# Designing a minibinder against a protoglobin domain

How can a small protein grip a helical surface where greasy side chains lie among charged ones? Covering nonpolar atoms releases water, but a polar group covered along with them needs a new partner. That is the problem posed by this site on a protoglobin domain-containing protein from Stappiaceae. All structures and binding effects here are computed estimates, which only experiments could confirm.

Target sequence: MDFHHIQSSIAAQKIGLFEICAEDMLFARKAWRYIYPYSETALSDFYENDFVKKLTGQLPNYSKLILVGKQINYWNNIFSHGFDETYINDAIRIINVHQKLGISLSDYITSYAIMLQEFEDVLRNERANDLCLAENLSGLRKVFFVDISIVCSLYTDVKPRPL

Starting binder sequence: SDYLRSFGLSDEQFEELYDDLVEIRSFLFNDEFDDMSDEELEELYEAKVKAALERRGISGYKKQ

In silico complex, binder last:
């Protein structure tokens, strides 16, 4: 079993463990469609967070505009297509960048928590009256934690740091 | 700042533009444009969004 086959198997395993069904993905997609018009502001706020700025300060050619755009594309792929081969390739590429910059897995996970809070705040502030708010939040969280869990698995299955 | 919100679009107008915006962002926010200045990229982004609005016949918006 090659490395890419193992990585795809890990994604499938995490989806099963989190009990993500088609209905969860429909609610998650609805949540993302609500977040999308506010996504530039939410992600701009994410990148202006003091903790996140310490991480991006390690980048040689920082552009918030580019990072926000690429981040929206990343999430849009997940909510549109699920955890497919494009997702795995993107996740590996992002992990390699973080490892090359010396960013710890712990700091990476902390960033996910900050971003999730920004997205949840959009739903609570702009869609408080949606009858399915709880289901939308639950779907969003499940997708986030599947992504986090896959990243954690990939981070530890690759050698700790290329030297 | 929120570039899309600056057009004054309603939620329904965002829904109509969703697929267009995905395509525009996929085109603009990739490695081919990493050398472009933020100002040039913003101008290109605004031009693409305006073209999509025109194609959809959406004319009641304001850029602020």
């Amino acid at each position: 079993m090659d490395f890419h086959h193992i990585q795809s198997s890990i994604a499938a395993q995490k989806i099963g463990l989190f009990e993500i069904c088609a209905e969860d993905m429909l609610f998650a997609r609805k949540a993302w469609r609500y977040i999308y018009p506010y996504s530039e502001t939410a992600l701009s706020d994410f990148y202006e967070n003091d903790f996140v700025k310490k991480l991006t300060g390690q980048l040689p050619n920082y552009s918030k505009l580019i990072l926000v755009g690429k981040q929206i594309n990343y999430w849009n792929n997940i909510f549109s297509h699920g955890f497919d081969e494009t997702y795995i390739n993107d996740a590996i590429r992002i992990i390699n960048v973080h490892q090359k910059l010396g960013i710890s897995l712990s700091d990476y996970i902390t960033s996910y928590a900050i971003m999730l809070q920004e997205f949840e705040d959009v739903l609570r502030n702009e869609r408080a009256n949606d009858l399915c708010l709880a289901e939308n939040l639950s779907g969003l969280r499940k997708v986030f934690f599947v992504d986090i869990s896959i990243v954690c698995s990939l981070y530890t299955d690759v050698k700790p740091r290329p030297l | 700042s929120d570039y899309l919100r600056s057009f004054g679009l309603s939620d329904e107008q965002f829904e109509e533009l969703y697929d267009d915006l995905v395509e525009i962002r996929s085109f603009l926010f990739n490695d081919e444009f990493d050398d472009m200045s933020d100002e040039e990229l913003e101008e290109l982004y605004e031009a693409k969004v305006k073209a999509a609005l025109e194609r959809r016949g959406i004319s009641g918006y304001k850029k602020q």

The 64-residue binder meets the target through its N-terminal loop, two helices and the loop connecting them. Opposite these lie one helical stretch of the target, bearing R33, Y36, P37 and E40, and another, bearing L65, I66, G69, K70, I72 and N73. Each trial alters the running best, initially the starting binder, and is compared with it. Substitutions always refer to the binder.

## The second helix

Trial 1 makes E42L, replacing a glutamate that only grazes the target's L65. The substitution is predicted to strengthen binding and enters the running best. The new leucine packs against L65, probably giving that hydrocarbon side chain better cover than a water-seeking carboxylate could.

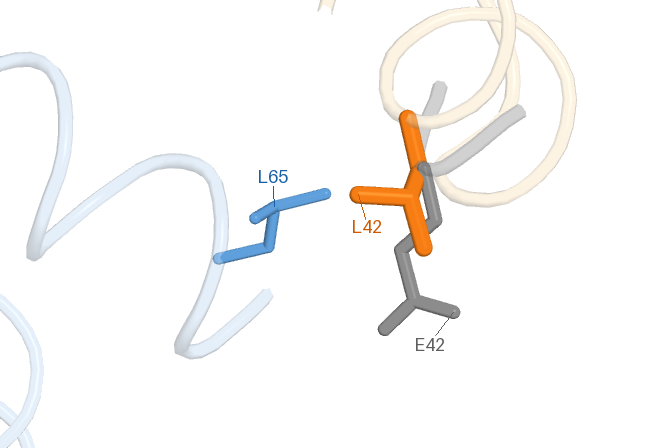
E42L beside the target's L65, with the old side chain gray, the new one orange and target residues blue. Only one of the repeated predictions is pictured each time, with dashes for its possible hydrogen bonds; the description keeps to bonds found in a majority of the models.

## The first helix and its flanking loops

Trial 2 combines D2E+R25W. The binder's D2 hydrogen-bonds to the target's T41 and lies near the like-charged E40. The binder's R25 forms a salt bridge with E40, hydrogen-bonds to Y36 and the N73 region, and rests on I72. The variant ranks far worse, with no reliable bound structure. Tryptophan cannot supply the salt bridge and may fit poorly, but D2E could share the blame.

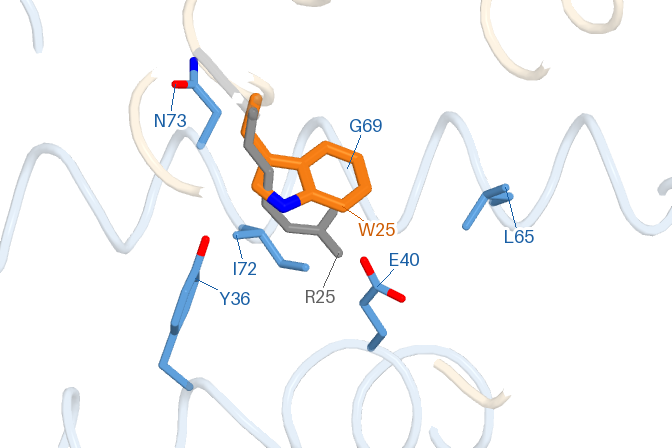
R25W among the target's Y36, E40, G69, I72 and N73.

Trial 3 makes D2S+S26D+F29L. Besides D2 at the target's T41, this involves the binder's S26 and F29, each with a backbone hydrogen bond to the target's N73; F29 also covers L65 and G69. This is a much poorer predicted binder, and its placement on the target is uncertain. Leucine may cover less surface than the ring did, though the substitutions cannot be separated here.

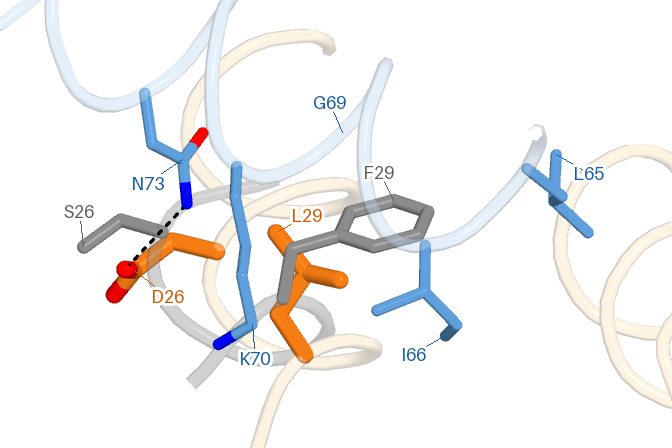
F29L and S26D near the target's L65, I66, G69, K70 and N73.

In trial 4, E15D shortens a glutamate that forms a salt bridge with the target's R33. The change is predicted to weaken binding and is dropped. Aspartate hardly reaches R33. Since the charge is the same, the likely cause is the missing methylene: a salt bridge needs the right reach too.

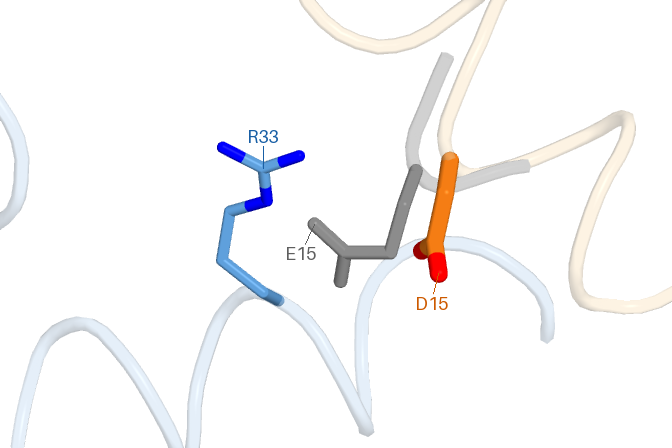
E15D next to the target's R33.

Trial 5 pairs F14L+R25Y, altering the ring that lies on the target's P37 and the arginine that bridges to its E40. The pair ranks far worse and yields no dependable complex. Aromatic faces pack well against proline, so losing the binder's F14 may be costly, but the salt bridge is removed at the same time.

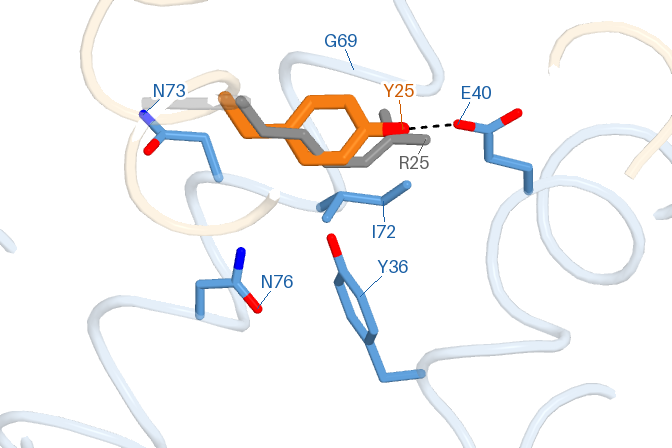
R25Y surrounded by the target's Y36, E40, G69, I72, N73 and N76.

Trial 6 makes D2S+S26K. Again, D2 sits by the target's T41 and E40, and S26 has a backbone hydrogen bond to N73. The result is a better predicted binder, and both substitutions are kept. The new S2 hydrogen-bonds to the target's E40 while staying on T41, whereas K26 merely brushes N73 and H81. Replacing charge repulsion with a hydrogen bond is a plausible explanation, although K26 may contribute. It also suggests that D2S was not by itself the trouble in trial 3.

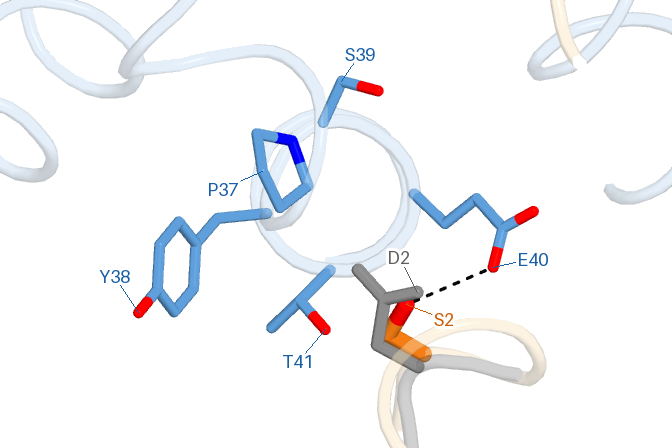
D2S beside the target's P37, Y38, S39, E40 and T41.

Trial 7 tests L21H, at a leucine packed against the target's Y36. It ranks worse, so leucine stays. Histidine keeps the packing and adds a hydrogen bond to Y36, while elsewhere the binder's D11 loses a salt bridge to the target's R127. These contacts offer no clear explanation; an added hydrogen bond does not guarantee a gain.

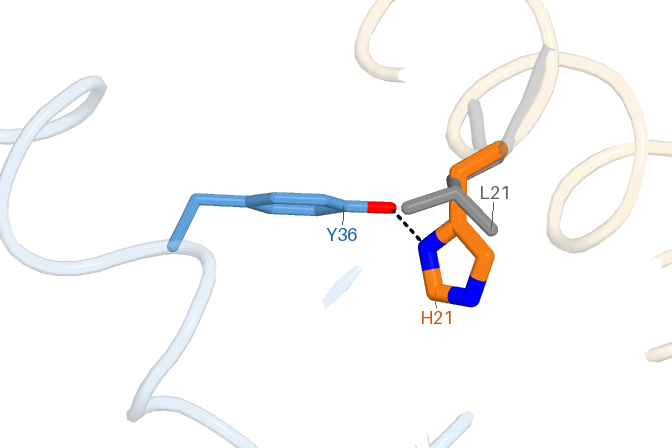
L21H against the target's Y36.

## The connecting loop and the second helix

In trial 8, D34L removes an aspartate paired with the target's K70. Predicted binding weakens. The leucine packs on the target's I66, but the salt bridge is gone, and the binder's F29 loses contact with I66 and K70. The new nonpolar contact apparently fails to repay those losses.

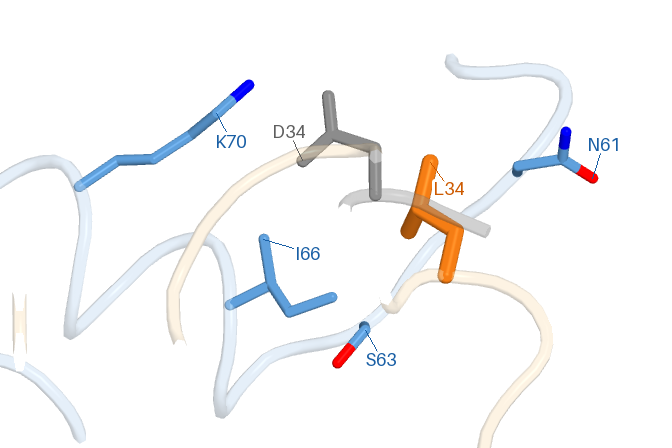
D34L near the target's N61, S63, I66 and K70.

Trial 9 makes Y45W, replacing a tyrosine that hydrogen-bonds to the target's E40. The variant ranks about the same and is not adopted. Tryptophan scarcely meets E40, and the binder's S2 and L4 also lose hydrogen bonds to it. These bonds therefore seem to add little in this setting.

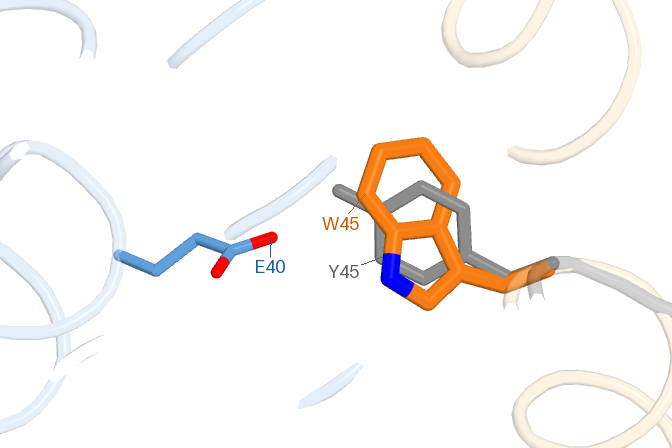
Y45W beside the target's E40.

Trial 10 is F29Q. In the running best, this ring spreads over the target's L65, I66, G69 and K70. The substitution is predicted to weaken binding greatly, leaving no trustworthy bound arrangement. Glycine has no side chain, so G69 probably offers a flat floor for an aromatic ring, which a flexible, polar glutamine covers poorly. This time the loss belongs to position 29 alone.

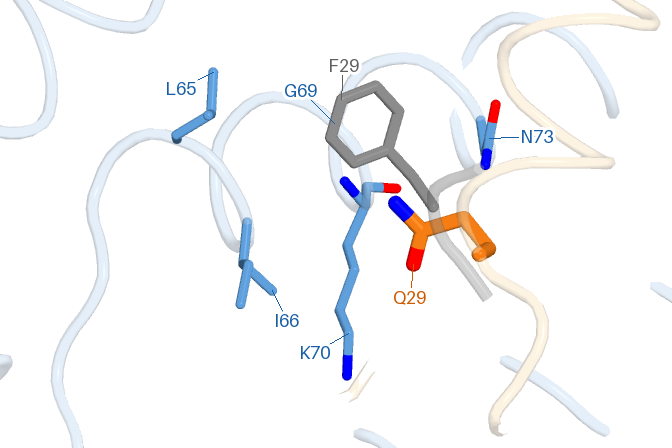
F29Q over the target's L65, I66, G69, K70 and N73.

## The groove between Y36 and I72 and its surroundings

Trial 11 combines L21H+R25Y+M36S. The binder's L21 rests on the target's Y36, R25 reaches Y36, E40, I72 and N73, and the binder's M36 only skims I66. The combination ranks better, and all three substitutions are carried forward. H21 still packs on the target's Y36, and S36 remains peripheral. Y25 hydrogen-bonds to the target's E40 and lies on G69 and I72, while the binder's Y3 gains packing on E40 and L65.

Broader nonpolar cover may compensate for the lost salt bridge, but no single substitution can take the credit. L21H ranked worse alone, and R25Y ranked far worse with F14L. Context evidently matters, and the loss of F14 becomes a stronger suspect for trial 5.

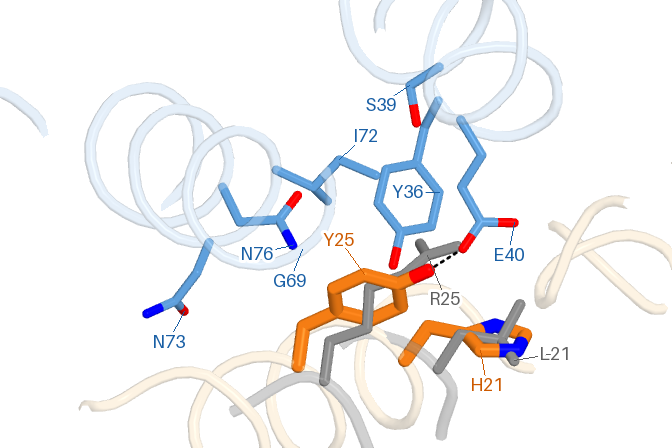
R25Y and L21H with the target's Y36, S39, E40, G69, I72, N73 and N76.

Trial 12 makes S2R, at the serine hydrogen-bonded to the target's E40. Predicted binding is essentially unchanged, and serine stays. Arginine forms no salt bridge with E40 and just grazes T41. Together with trial 6, this suggests that avoiding a negative charge here may matter more than making a particular bond.

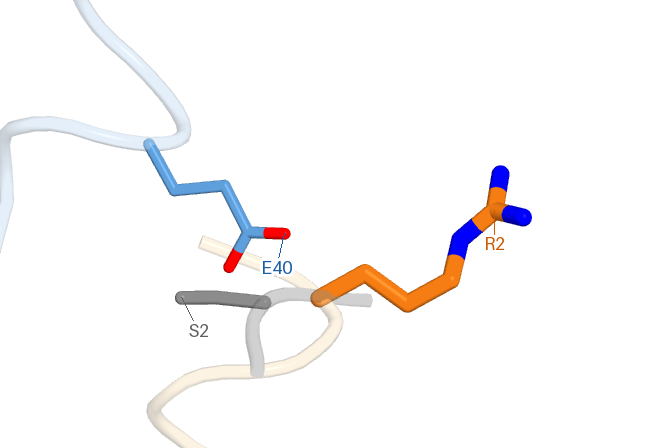
S2R near the target's E40.

Trial 13 tries F7L, in a loop position with no lasting target contact. The two designs rank about equally, so phenylalanine is retained. Leucine also stays clear of the target, which probably explains the indifference.

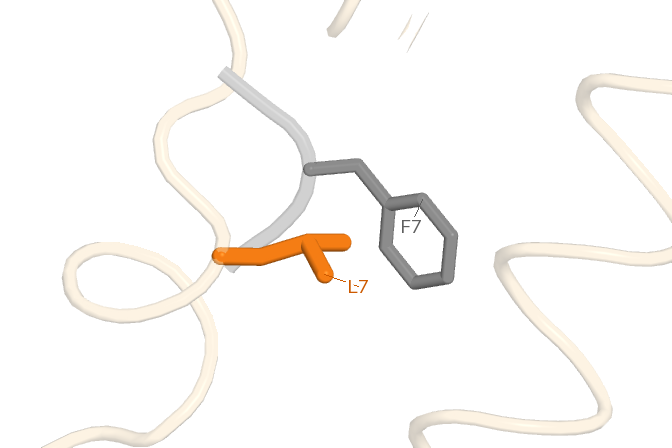
F7L, with no target residue close enough to be drawn.

Trial 14 makes Y25A+F29M. The binder's Y25 touches the target's E40, G69 and I72, and F29 covers L65, I66, G69 and K70. This variant is a far poorer predicted binder, with no convincing docked structure. Removing both rings probably uncovers the patch around G69, and methionine's hydrophobicity is not enough to rescue it. Each substitution's share is unknown.

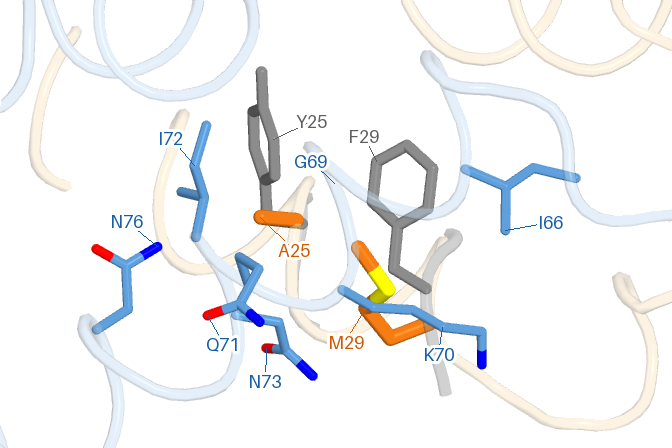
F29M and Y25A, laid onto the earlier design's pose, near the target's I66, G69, K70, I72 and N73.

## The N-terminal loop against P37 and E40

Trial 15 is L4M. The leucine packs on the target's P37 and E40 and has a backbone hydrogen bond to E40. Predicted binding strengthens, and methionine joins the running best. It keeps the packing, loses the hydrogen bond and extends to the target's Y36 and I72. A long, unbranched side chain probably threads farther into the groove than leucine can.

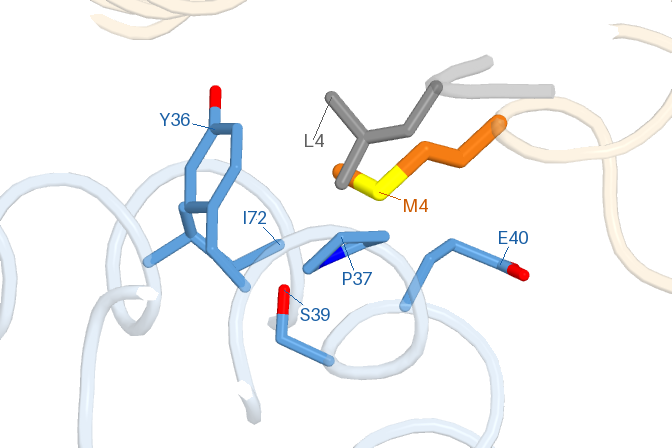
L4M among the target's Y36, P37, S39, E40 and I72.

Trial 16 combines M4I+E15D+H21L. The binder's M4 spans the target's Y36, P37, E40 and I72, E15 pairs with R33, and H21 packs on and hydrogen-bonds to Y36. The variant ranks far worse. Isoleucine falls short of I72, aspartate again loses the R33 salt bridge, and leucine keeps only the packing on Y36. E15D was unfavorable alone and probably contributes, with shorter reach at position 4 perhaps adding to the loss.

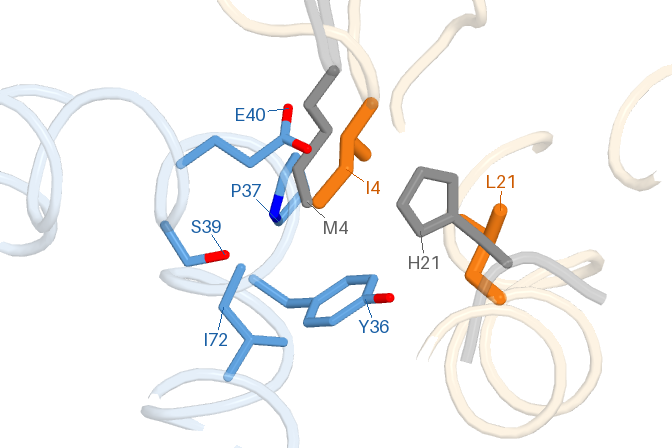
M4I and H21L beside the target's Y36, P37, S39, E40 and I72.

Trial 17 pairs M4F+Y25Q, changing the methionine in the groove and the tyrosine that covers the target's G69 and I72. The pair is predicted to weaken binding sharply and is discarded. Phenylalanine makes only glancing contact with the target's P37 and E40, while glutamine keeps I72 but leaves G69. A rigid ring may be unable to follow methionine's path, though either substitution could be responsible.

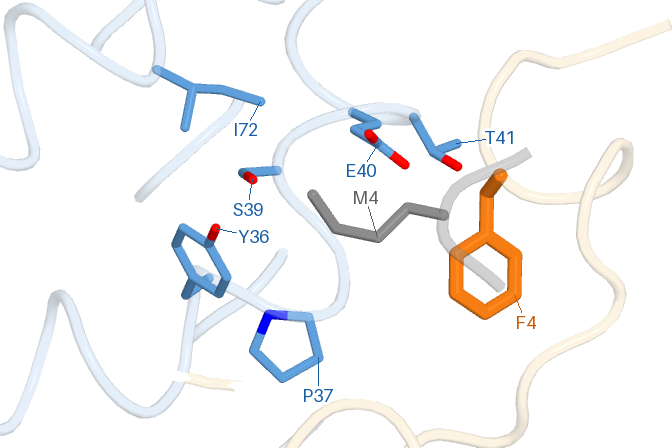
M4F near the target's Y36, P37, S39, E40, T41 and I72.

## What this target wants from a binder

The best design comes from trial 15 and carries D2S+L4M+L21H+R25Y+S26K+M36S+E42L. It ranks far better than the starting binder, and its interface is predicted with confidence.

Final binder sequence: SSYMRSFGLSDEQFEELYDDHVEIYKFLFNDEFDDSSDEELLELYEAKVKAALERRGISGYKKQ

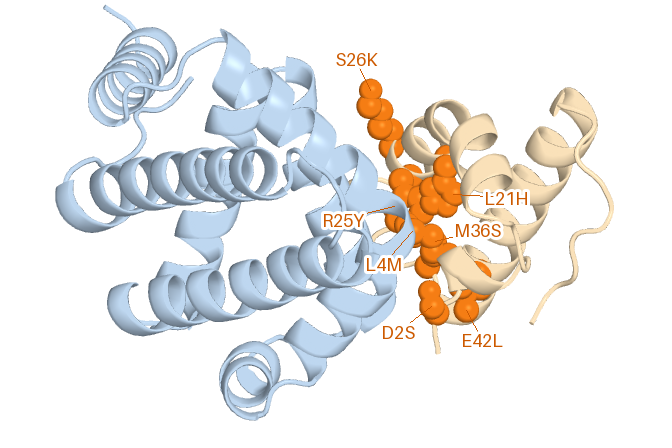
The whole final complex, with the target pale blue, the binder pale orange and side chains that differ from the start as orange spheres.

The predictions favor nonpolar cover across both target stretches. The clearest needs are phenylalanine at binder position 29, over the target's G69 and its neighbors, a slender methionine at 4, reaching Y36 and I72, and leucine at 42, against L65. Tyrosine at 25 beside G69 and I72, histidine at 21 on Y36, and phenylalanine at 14 on P37 complete the arrangement, although their support comes from combined substitutions.

Around this core, the predictions favor acids that reach the target's basic residues: glutamate at binder position 15 for R33 and aspartate at 34 for K70. Position 2, near the target's E40, accepts serine or arginine, and positions 7 and 45 tolerate the replacements tried.

They argue against shortening the acid at 15, trading the one at 34 for a hydrophobe and, less certainly, placing an acid at 2. Above all, they disfavor giving up the ring at 29, since every variant that does so is a far poorer predicted binder.